The surface that this binder covered was made of two helices, a neighbouring strand and the loops around them. It belonged to a cyanophycin synthase-like N-terminal domain-containing protein from Coriobacteriales.

Here is the target: MPEILDIQKVSVGPRYVTARVRVADDAPLTTDQDLIGTTRIYNLMPEICDHVCLGDEGSTFKDAMPSTELPHLFEHVAVELMARSGIGGDISCGRTREVEDGDGRTFEVQLDCPDDVLTIGALSSAEWMMQWAFANDPDEPEPNVDATAQGLAQLVASLSEQPEESSGTEEAESEAGSDEAEDMTNTEDE

And here is the starting design, a 64-residue minibinder: RYELVFVFRSPKNNYPESLDSKLGGYRFFRLLFRFPRTVSSAKDEDEYKAAVEEFAKELREVLQ

In silico complex, binder last:
Amino acid sequence: MPEILDIQKVSVGPRYVTARVRVADDAPLTTDQDLIGTTRIYNLMPEICDHVCLGDEGSTFKDAMPSTELPHLFEHVAVELMARSGIGGDISCGRTREVEDGDGRTFEVQLDCPDDVLTIGALSSAEWMMQWAFANDPDEPEPNVDATAQGLAQLVASLSEQPEESSGTEEAESEAGSDEAEDMTNTEDE
Amino acid sequence: RYELVFVFRSPKNNYPESLDSKLGGYRFFRLLFRFPRTVSSAKDEDEYKAAVEEFAKELREVLQ
Repeated sequence: MPEILDIQKVSVGPRYVTARVRVADDAPLTTDQDLIGTTRIYNLMPEICDHVCLGDEGSTFKDAMPSTELPHLFEHVAVELMARSGIGGDISCGRTREVEDGDGRTFEVQLDCPDDVLTIGALSSAEWMMQWAFANDPDEPEPNVDATAQGLAQLVASLSEQPEESSGTEEAESEAGSDEAEDMTNTEDE
Repeated sequence: RYELVFVFRSPKNNYPESLDSKLGGYRFFRLLFRFPRTVSSAKDEDEYKAAVEEFAKELREVLQ
């Protein structure tokens, strides 16, 4: 199975996640070079056409989608997955730029990070969906966008639970504040 | 050969030090990388729920 996009590095910060993404040598660099793959993404999630896009192509992604870099399309796929998850309220559009001094095929994709599991999961899910669309491997199932986004939300919720100390009587959330510095494992989450 | 560098600087999430190691970051990403294909392959609600529960259990183990 030829790779389309290769995620080389993921940096997780308090506000943003940044991924370094390389377009494989055999993959199209821009969407106008593979109209079939681009159409497959549109059919999965036509809503990305309404995303706010601050690039050179206009005010929404609709104008850019017919002729933009594959990492830029990948960004909007990840953003749509995060938006459908319902976590974090308003998800801003991301930002994609070519790496300075790169090989002409390496980009940085930056996303708002309301939750690191969600955001990394959205990046990895978007990569798989791009692979499905542009590699056209008959052995890969068609992506289920809603199931993926809702599944990511459920993973986030599950990881916020604190399983061990309460031995099954789960009334503990009443003490939300932090009396003192909680250590790094203050997991009950919000 | 897939080499991923995780850099975690979020004070909001309490990750164990093992996740900052190359091995821990690799396990975390590999689990999330397999997730969308697994849930997209689920044939009904019971398969879907079972898949999500299994991934949540595995992720909790990595994050301990």

The binder laid a strand along the target's strand and set two helices against the target's helices. Each round tried one or more swaps on the best design so far, which we'll call the reference. Every structure and every effect on binding came from computation, and none from an experiment.

## Round 1: positions 13, 28 and 59

The variant with Asn13→Arg, Phe28→Ser and Leu59→Lys was predicted to bind far less tightly than the reference. Asn13 had hydrogen-bonded to the target's Asp116, Phe28 had rested on its Val117 and Ile120, and Leu59 on its Leu155 and Leu159. Afterwards, no reliable complex emerged. Making two greasy contacts polar was a plausible cause, but no single swap could be blamed.

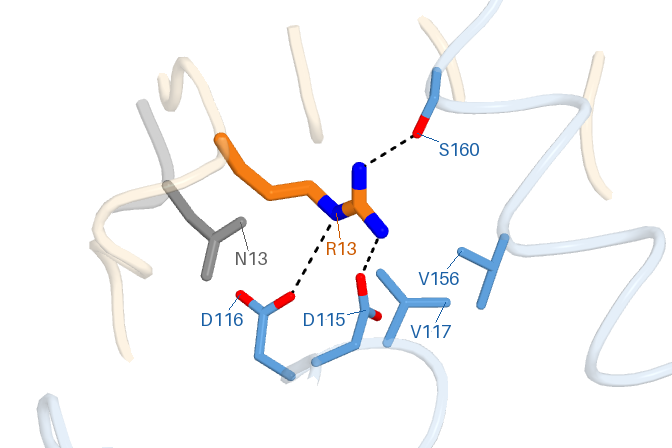
Asn13→Arg near the target's Asp115, Asp116 and Val117, with the old side chain gray, the new one orange and target residues blue. Each close-up shows one of several predicted models, with close polar atoms joined by dashes; the text follows the consensus of the predictions, so the two can differ.

## Round 2: position 14

Once Asn14→Lys was in the sequence, predicted affinity was about the same. This loop asparagine had no steady partner, whereas lysine formed a salt bridge with the target's Asp115 and touched Asp116 and Val117 in a shifted pose. Exposed charge pairs compete with water, which may be why this one bought nothing. The reference stayed.

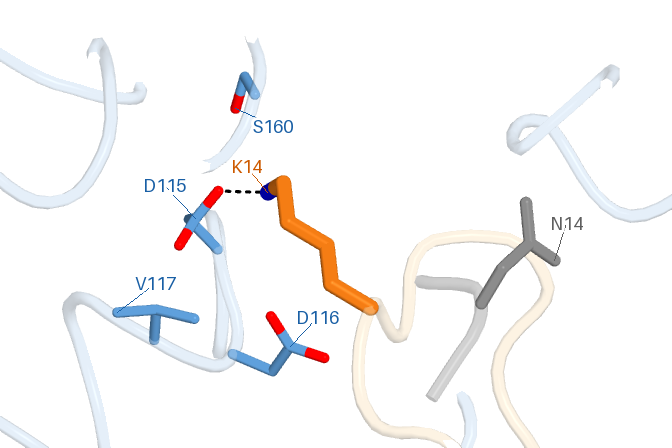
Asn14→Lys by the target's Asp115, Asp116 and Val117, with the old binder laid onto the new pose.

## Round 3: position 59

For the modelled complex, Leu59→His was a strongly affinity-reducing change. The leucine, on the binder's second helix, had nestled against the target's Leu155 and Leu159, and with histidine the binder found no dependable placement. A polar ring probably made a poor partner for two leucines.

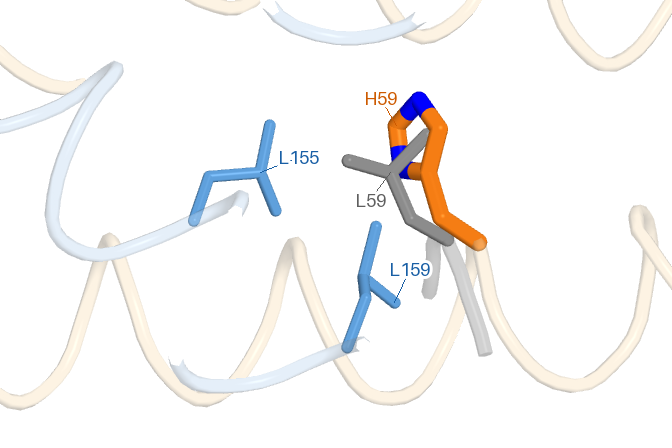
Leu59→His beside the target's Leu155 and Leu159.

## Round 4: position 36

So here was the deal with Pro36→Ala: it was predicted to bind far better. In the binder's first helix, proline had touched the target's Ser125, Trp128 and Thr148, and alanine kept Ser125 and Trp128. Nearby, the binder's Phe29 reached the target's Leu123, and its Ser40 gained a hydrogen bond to Thr148. Alanine restores a backbone hydrogen-bond donor that proline lacks, so the helix may have settled more comfortably. This became the reference.

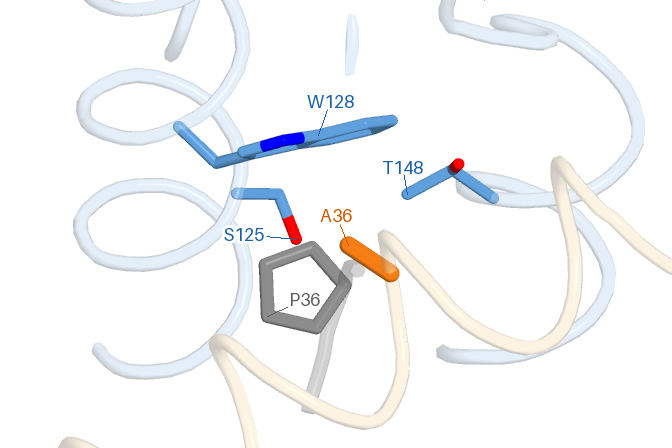
Pro36→Ala among the target's Ser125, Trp128 and Thr148.

## Round 5: positions 6, 37 and 60

The variant combining Phe6→Tyr, Arg37→Asp and Arg60→Lys was expected to bind much more weakly. Phe6 had lain on the target's Val10 and Ile120, Arg37 had met its Trp128 and paired with its Glu140, and Arg60 had hydrogen-bonded to its Ser158. The variant gave no trustworthy pose. Putting an acid opposite Glu140 was an obvious suspect, though that swap was never tested alone.

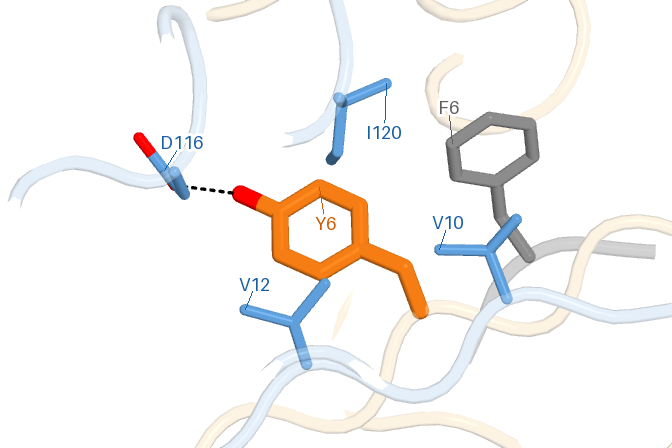
Phe6→Tyr near the target's Val10, Val12 and Ile120.

## Round 6: position 36

With Ala36→Gly in place, computed affinity was far lower. Alanine's contacts with the target's Ser125 and Trp128 gave way to a backbone hydrogen bond with Ser124. The pose moved, and the binder's Phe28 and Phe29 lost some packing. Taken with proline, this suggested that the site wanted a small side chain that also supports a helix.

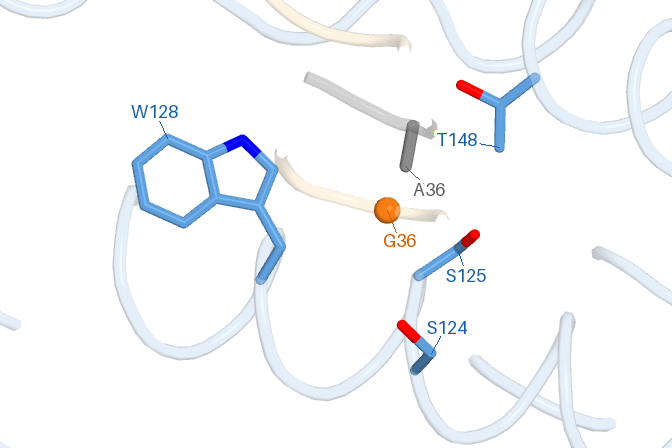
Ala36→Gly by the target's Ser124, Ser125 and Trp128.

## Round 7: position 52

In the prediction, Val52→Gly cut affinity sharply. Valine had leaned on the target's Gln154, and with glycine no convincing complex formed. That modest contact hardly explained such a drop, so glycine may also have loosened the binder's second helix.

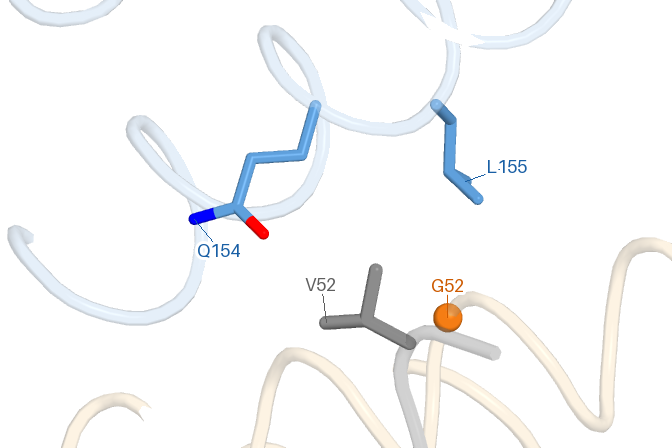
Val52→Gly near the target's Gln154 and Leu155, with the variant laid onto the earlier pose.

## Round 8: position 29

The story with Phe29→Trp was that predicted binding stayed about level. Tryptophan kept the first-helix phenylalanine's contacts with the target's Ile7, Val10, Ile120, Leu123 and Ser124, and added a hydrogen bond to Glu127. Apparently either ring could cover this largely hydrophobic patch. The reference kept phenylalanine.

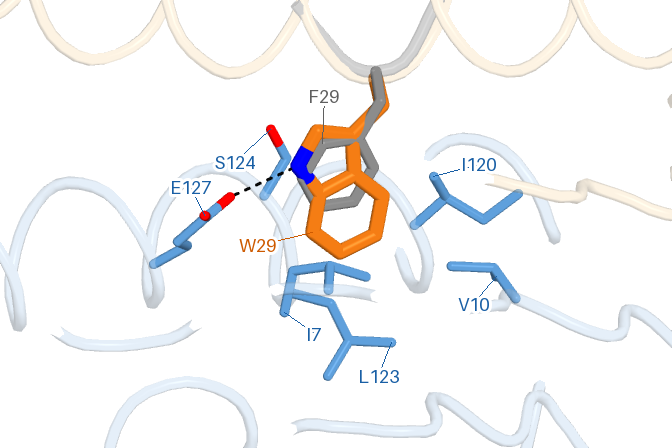
Phe29→Trp amid the target's Ile7, Val10, Ile120, Leu123, Ser124 and Glu127.

## Round 9: positions 15, 29 and 33

The variant carrying Tyr15→Arg, Phe29→Trp and Phe33→Tyr was predicted to bind more tightly than the reference. In the loop, Tyr15 had hydrogen-bonded to the target's Asp116, while arginine found no steady partner here. Trp29 again reached the target's Glu127, and Tyr33 lay on Glu127 and Trp128 just as phenylalanine had. Since Trp29 alone had been neutral, the gain presumably needed at least one companion, but the contacts didn't reveal which. All three swaps were carried forward.

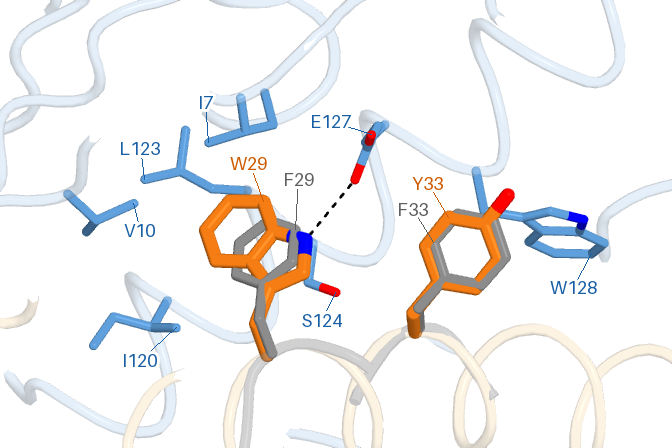
Phe29→Trp and Phe33→Tyr near the target's Ile120, Ser124, Glu127 and Trp128.

## Round 10: position 59

Once Leu59→Phe went in, expected affinity fell steeply. Phenylalanine touched the same target residues, Leu155 and Leu159, so the contacts offered no explanation. Being hydrophobic was seemingly not enough, and leucine's size and branched shape may have mattered too.

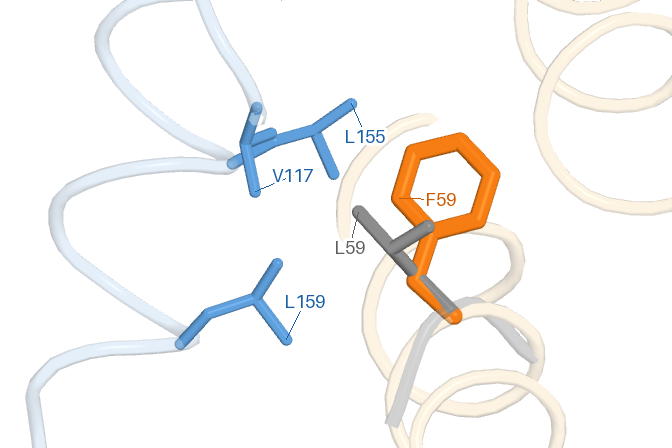
Leu59→Phe against the target's Leu155 and Leu159.

## Round 11: position 3

For the computed complex, Glu3→Asn was an essentially affinity-neutral change. Both side chains, near the start of the binder's chain, only grazed the target's Val12, so removing the charge probably disturbed little. The swap was not kept.

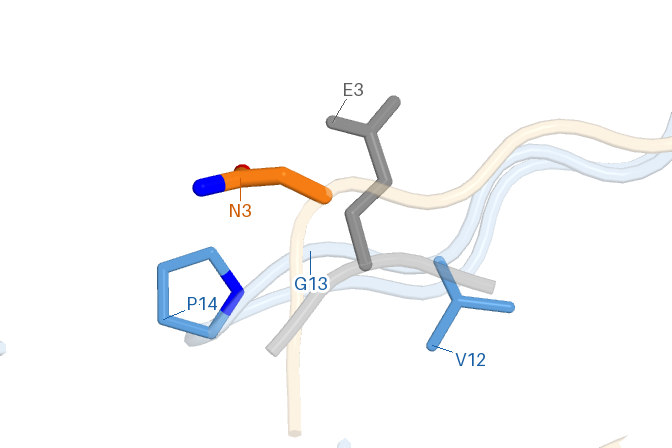
Glu3→Asn near the target's Val12, Gly13 and Pro14, with the old binder laid onto the new pose.

## Round 12: positions 6, 10 and 33

Here was how Phe6→Ile, Ser10→Gly and Tyr33→Arg came out: together they were predicted to bind about as well as the reference. Ile6 kept the target's Val10 and picked up Ile120, while position 10 had no lasting contact either way. Arg33 stayed on the target's Trp128 and formed salt bridges with its Glu3 and Glu127. Those acids plausibly suited arginine, though gains and losses could have cancelled. The reference stood.

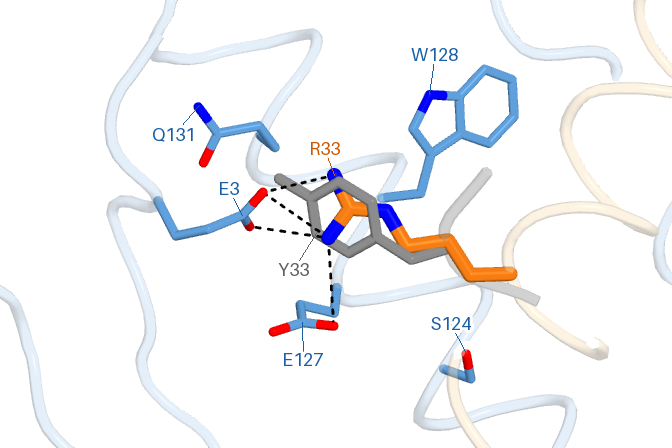
Tyr33→Arg by the target's Glu3, Glu127 and Trp128.

## Round 13: positions 28, 59 and 60

The variant with Phe28→His, Leu59→Ala and Arg60→Tyr was expected to hold the target far less tightly. His28 lost phenylalanine's grip on the target's Val117 and Ile120, and Ala59 left Leu155 and only brushed Leu159. Tyr60 stayed on Leu159 but traded a hydrogen bond to the target's Ser158 for one to Gln162. Thinning two hydrophobic contacts likely hurt, although the swaps couldn't be separated.

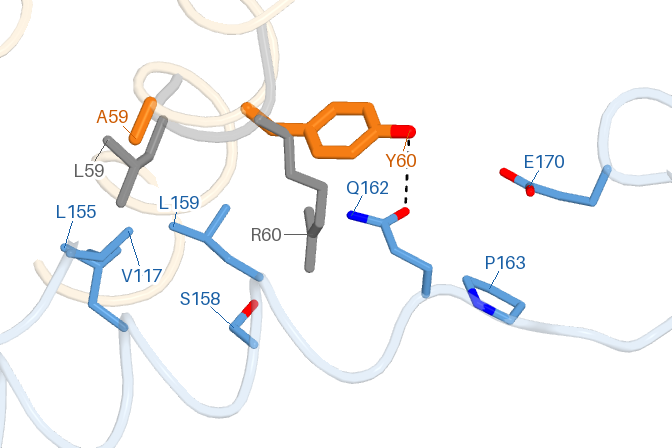
Arg60→Tyr and Leu59→Ala near the target's Leu155, Ser158, Leu159 and Gln162.

## Round 14: position 40

With Ser40→Lys in the sequence, modelled affinity was much lower. This first-helix serine had tucked against the target's Trp128, Pro143 and Asn144, hydrogen-bonding to the Asn144 backbone and to Thr148. Lysine left the binder without a credible pose. It was probably too long for that niche, even with acidic residues nearby.

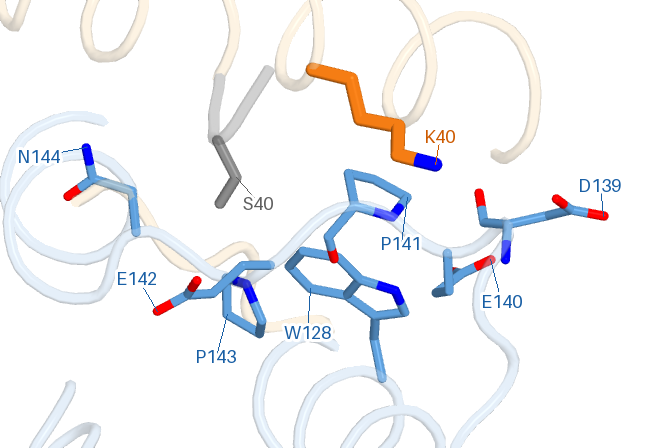
Ser40→Lys by the target's Trp128, Pro143 and Asn144, with the variant laid onto the earlier pose.

## Round 15: position 5

For the predicted complex, Val5→Glu was an affinity-enhancing change. In the reference, this strand valine had scarcely touched the target's Val10. Glutamate lay against the target's Lys9 and made a backbone hydrogen bond with Val10, as valine had in the starting design. The binder's Arg1 also paired with the target's Asp6, and its Leu4 met Gln8 and Lys9. Charge attraction may have drawn the strands together, although Glu5 showed no salt bridge. This became the reference.

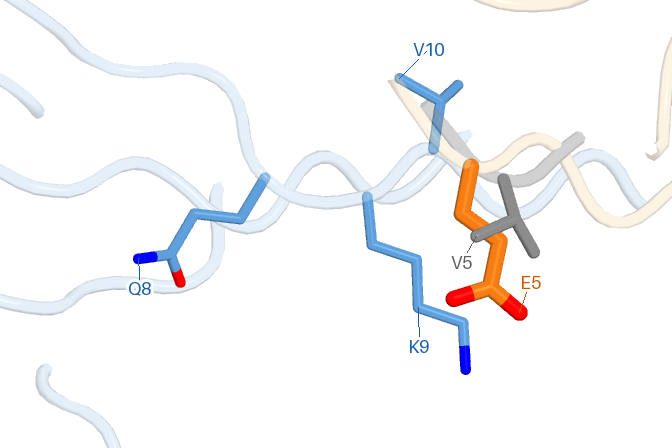
Val5→Glu alongside the target's Gln8, Lys9 and Val10.

## Round 16: positions 6, 11 and 44

The deal with Phe6→Met, Pro11→Leu and Asp44→Ser was that predicted binding got worse. Phe6 had covered the target's Val10, Val12 and Ile120, whereas methionine kept only Val10, adding a backbone hydrogen bond there. Loop positions 11 and 44 had no steady contact before or after. The binder's Arg1 and Arg9 lost their bonds to the target's Asp6 and Val12, suggesting looser strand pairing that any of the swaps might have caused.

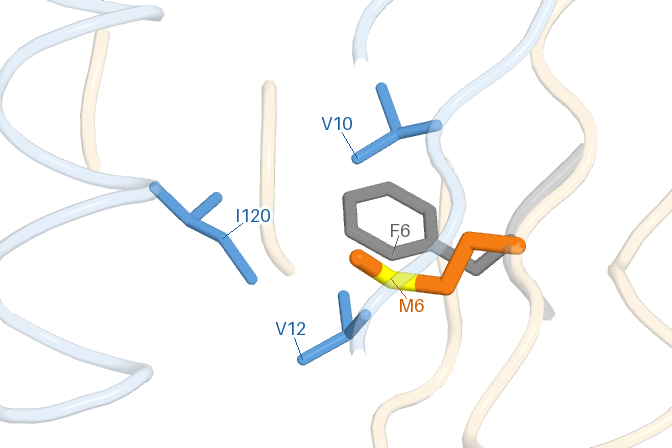
Phe6→Met near the target's Val10, Val12 and Ile120.

## Round 17: position 39

The Val39→Tyr variant was computed to bind far less tightly than the reference. Valine, on the first helix, had only skimmed the target's Ala147 and Thr148, and with tyrosine no well-defined complex appeared. A light contact apparently didn't mean there was room for a ring.

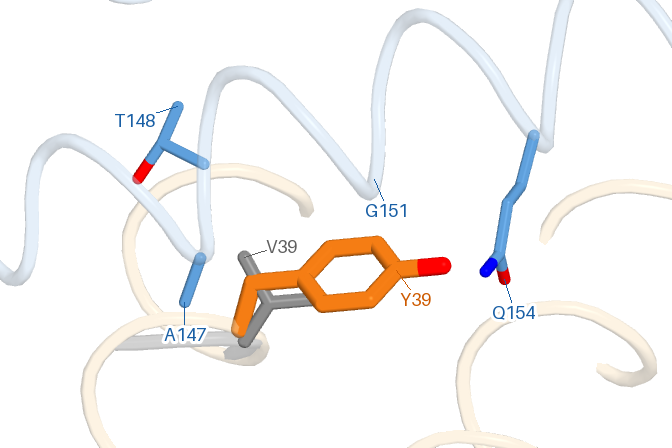
Val39→Tyr by the target's Ala147, Thr148 and Gly151.

## Round 18: position 56

Once Ala56→Phe was present, predicted affinity was lower. This second-helix alanine had barely reached the target's Leu155 and Ser158, while phenylalanine pressed on both and on Leu159. But the pose shifted, and the binder's Arg1, Leu4 and Phe6 lost contacts with the target's Asp6, Lys9 and Ile120, respectively. Bulk at one end may have levered the other end away.

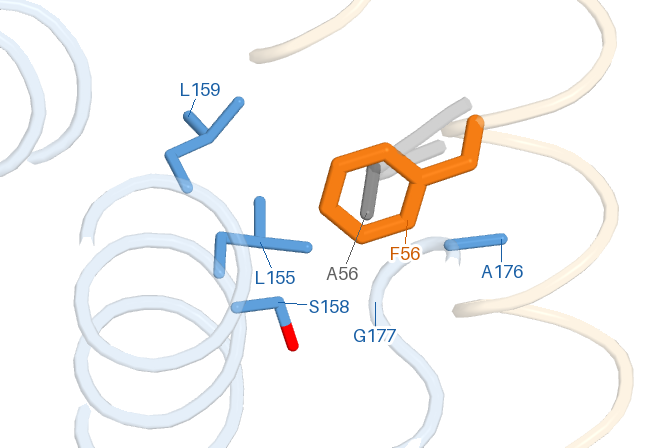
Ala56→Phe against the target's Leu155, Ser158 and Leu159.

## What this target wanted

The best design was the reference from round 15, carrying Val5→Glu, Tyr15→Arg, Phe29→Trp, Phe33→Tyr and Pro36→Ala. It was predicted to bind far better than the start, with a confidently modelled interface in which Arg15 now formed a salt bridge with the target's Asp116.

Its sequence was: RYELEFVFRSPKNNRPESLDSKLGGYRFWRLLYRFARTVSSAKDEDEYKAAVEEFAKELREVLQ

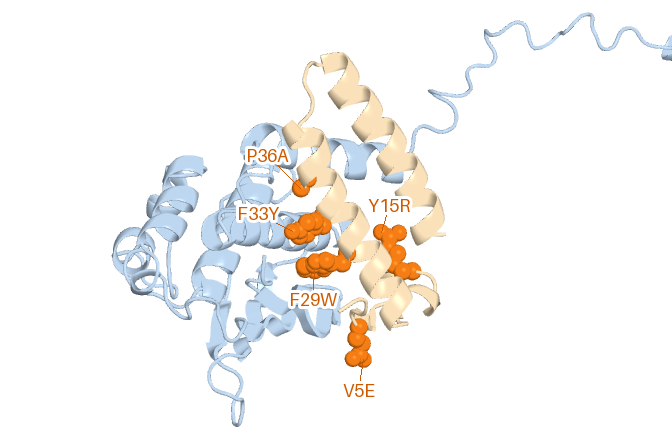
The whole final complex, with the target pale blue, the binder pale orange and the side chains that differ from the start as orange spheres.

The predictions favored a binder strand paired with the target's Val10 and Val12, with glutamate at binder position 5 beside the target's Lys9. Hydrophobic side chains at binder positions 6, 28, 29 and 32 covered the patch around the target's Ile120, and either phenylalanine or tryptophan served at 29. Around the target's Trp128, the preferred binder residues were alanine at 36 and a small hydrogen-bonding serine at 40, with Arg37 reaching the target's Glu140 and position 33 apparently accepting a ring or arginine. The target's Leu155 and Leu159 were best met by leucine at binder position 59, while the binder's Phe35, Tyr48, Arg60 and Leu63 lined the same target helix.

The predictions argued against glycine at binder positions 36 and 52, proline at 36, bulky side chains at 39, 40 and 56, and every replacement tried for Leu59. Extra contacts alone often brought no predicted gain, and the largest one came from fitting a small, helix-friendly residue against the target.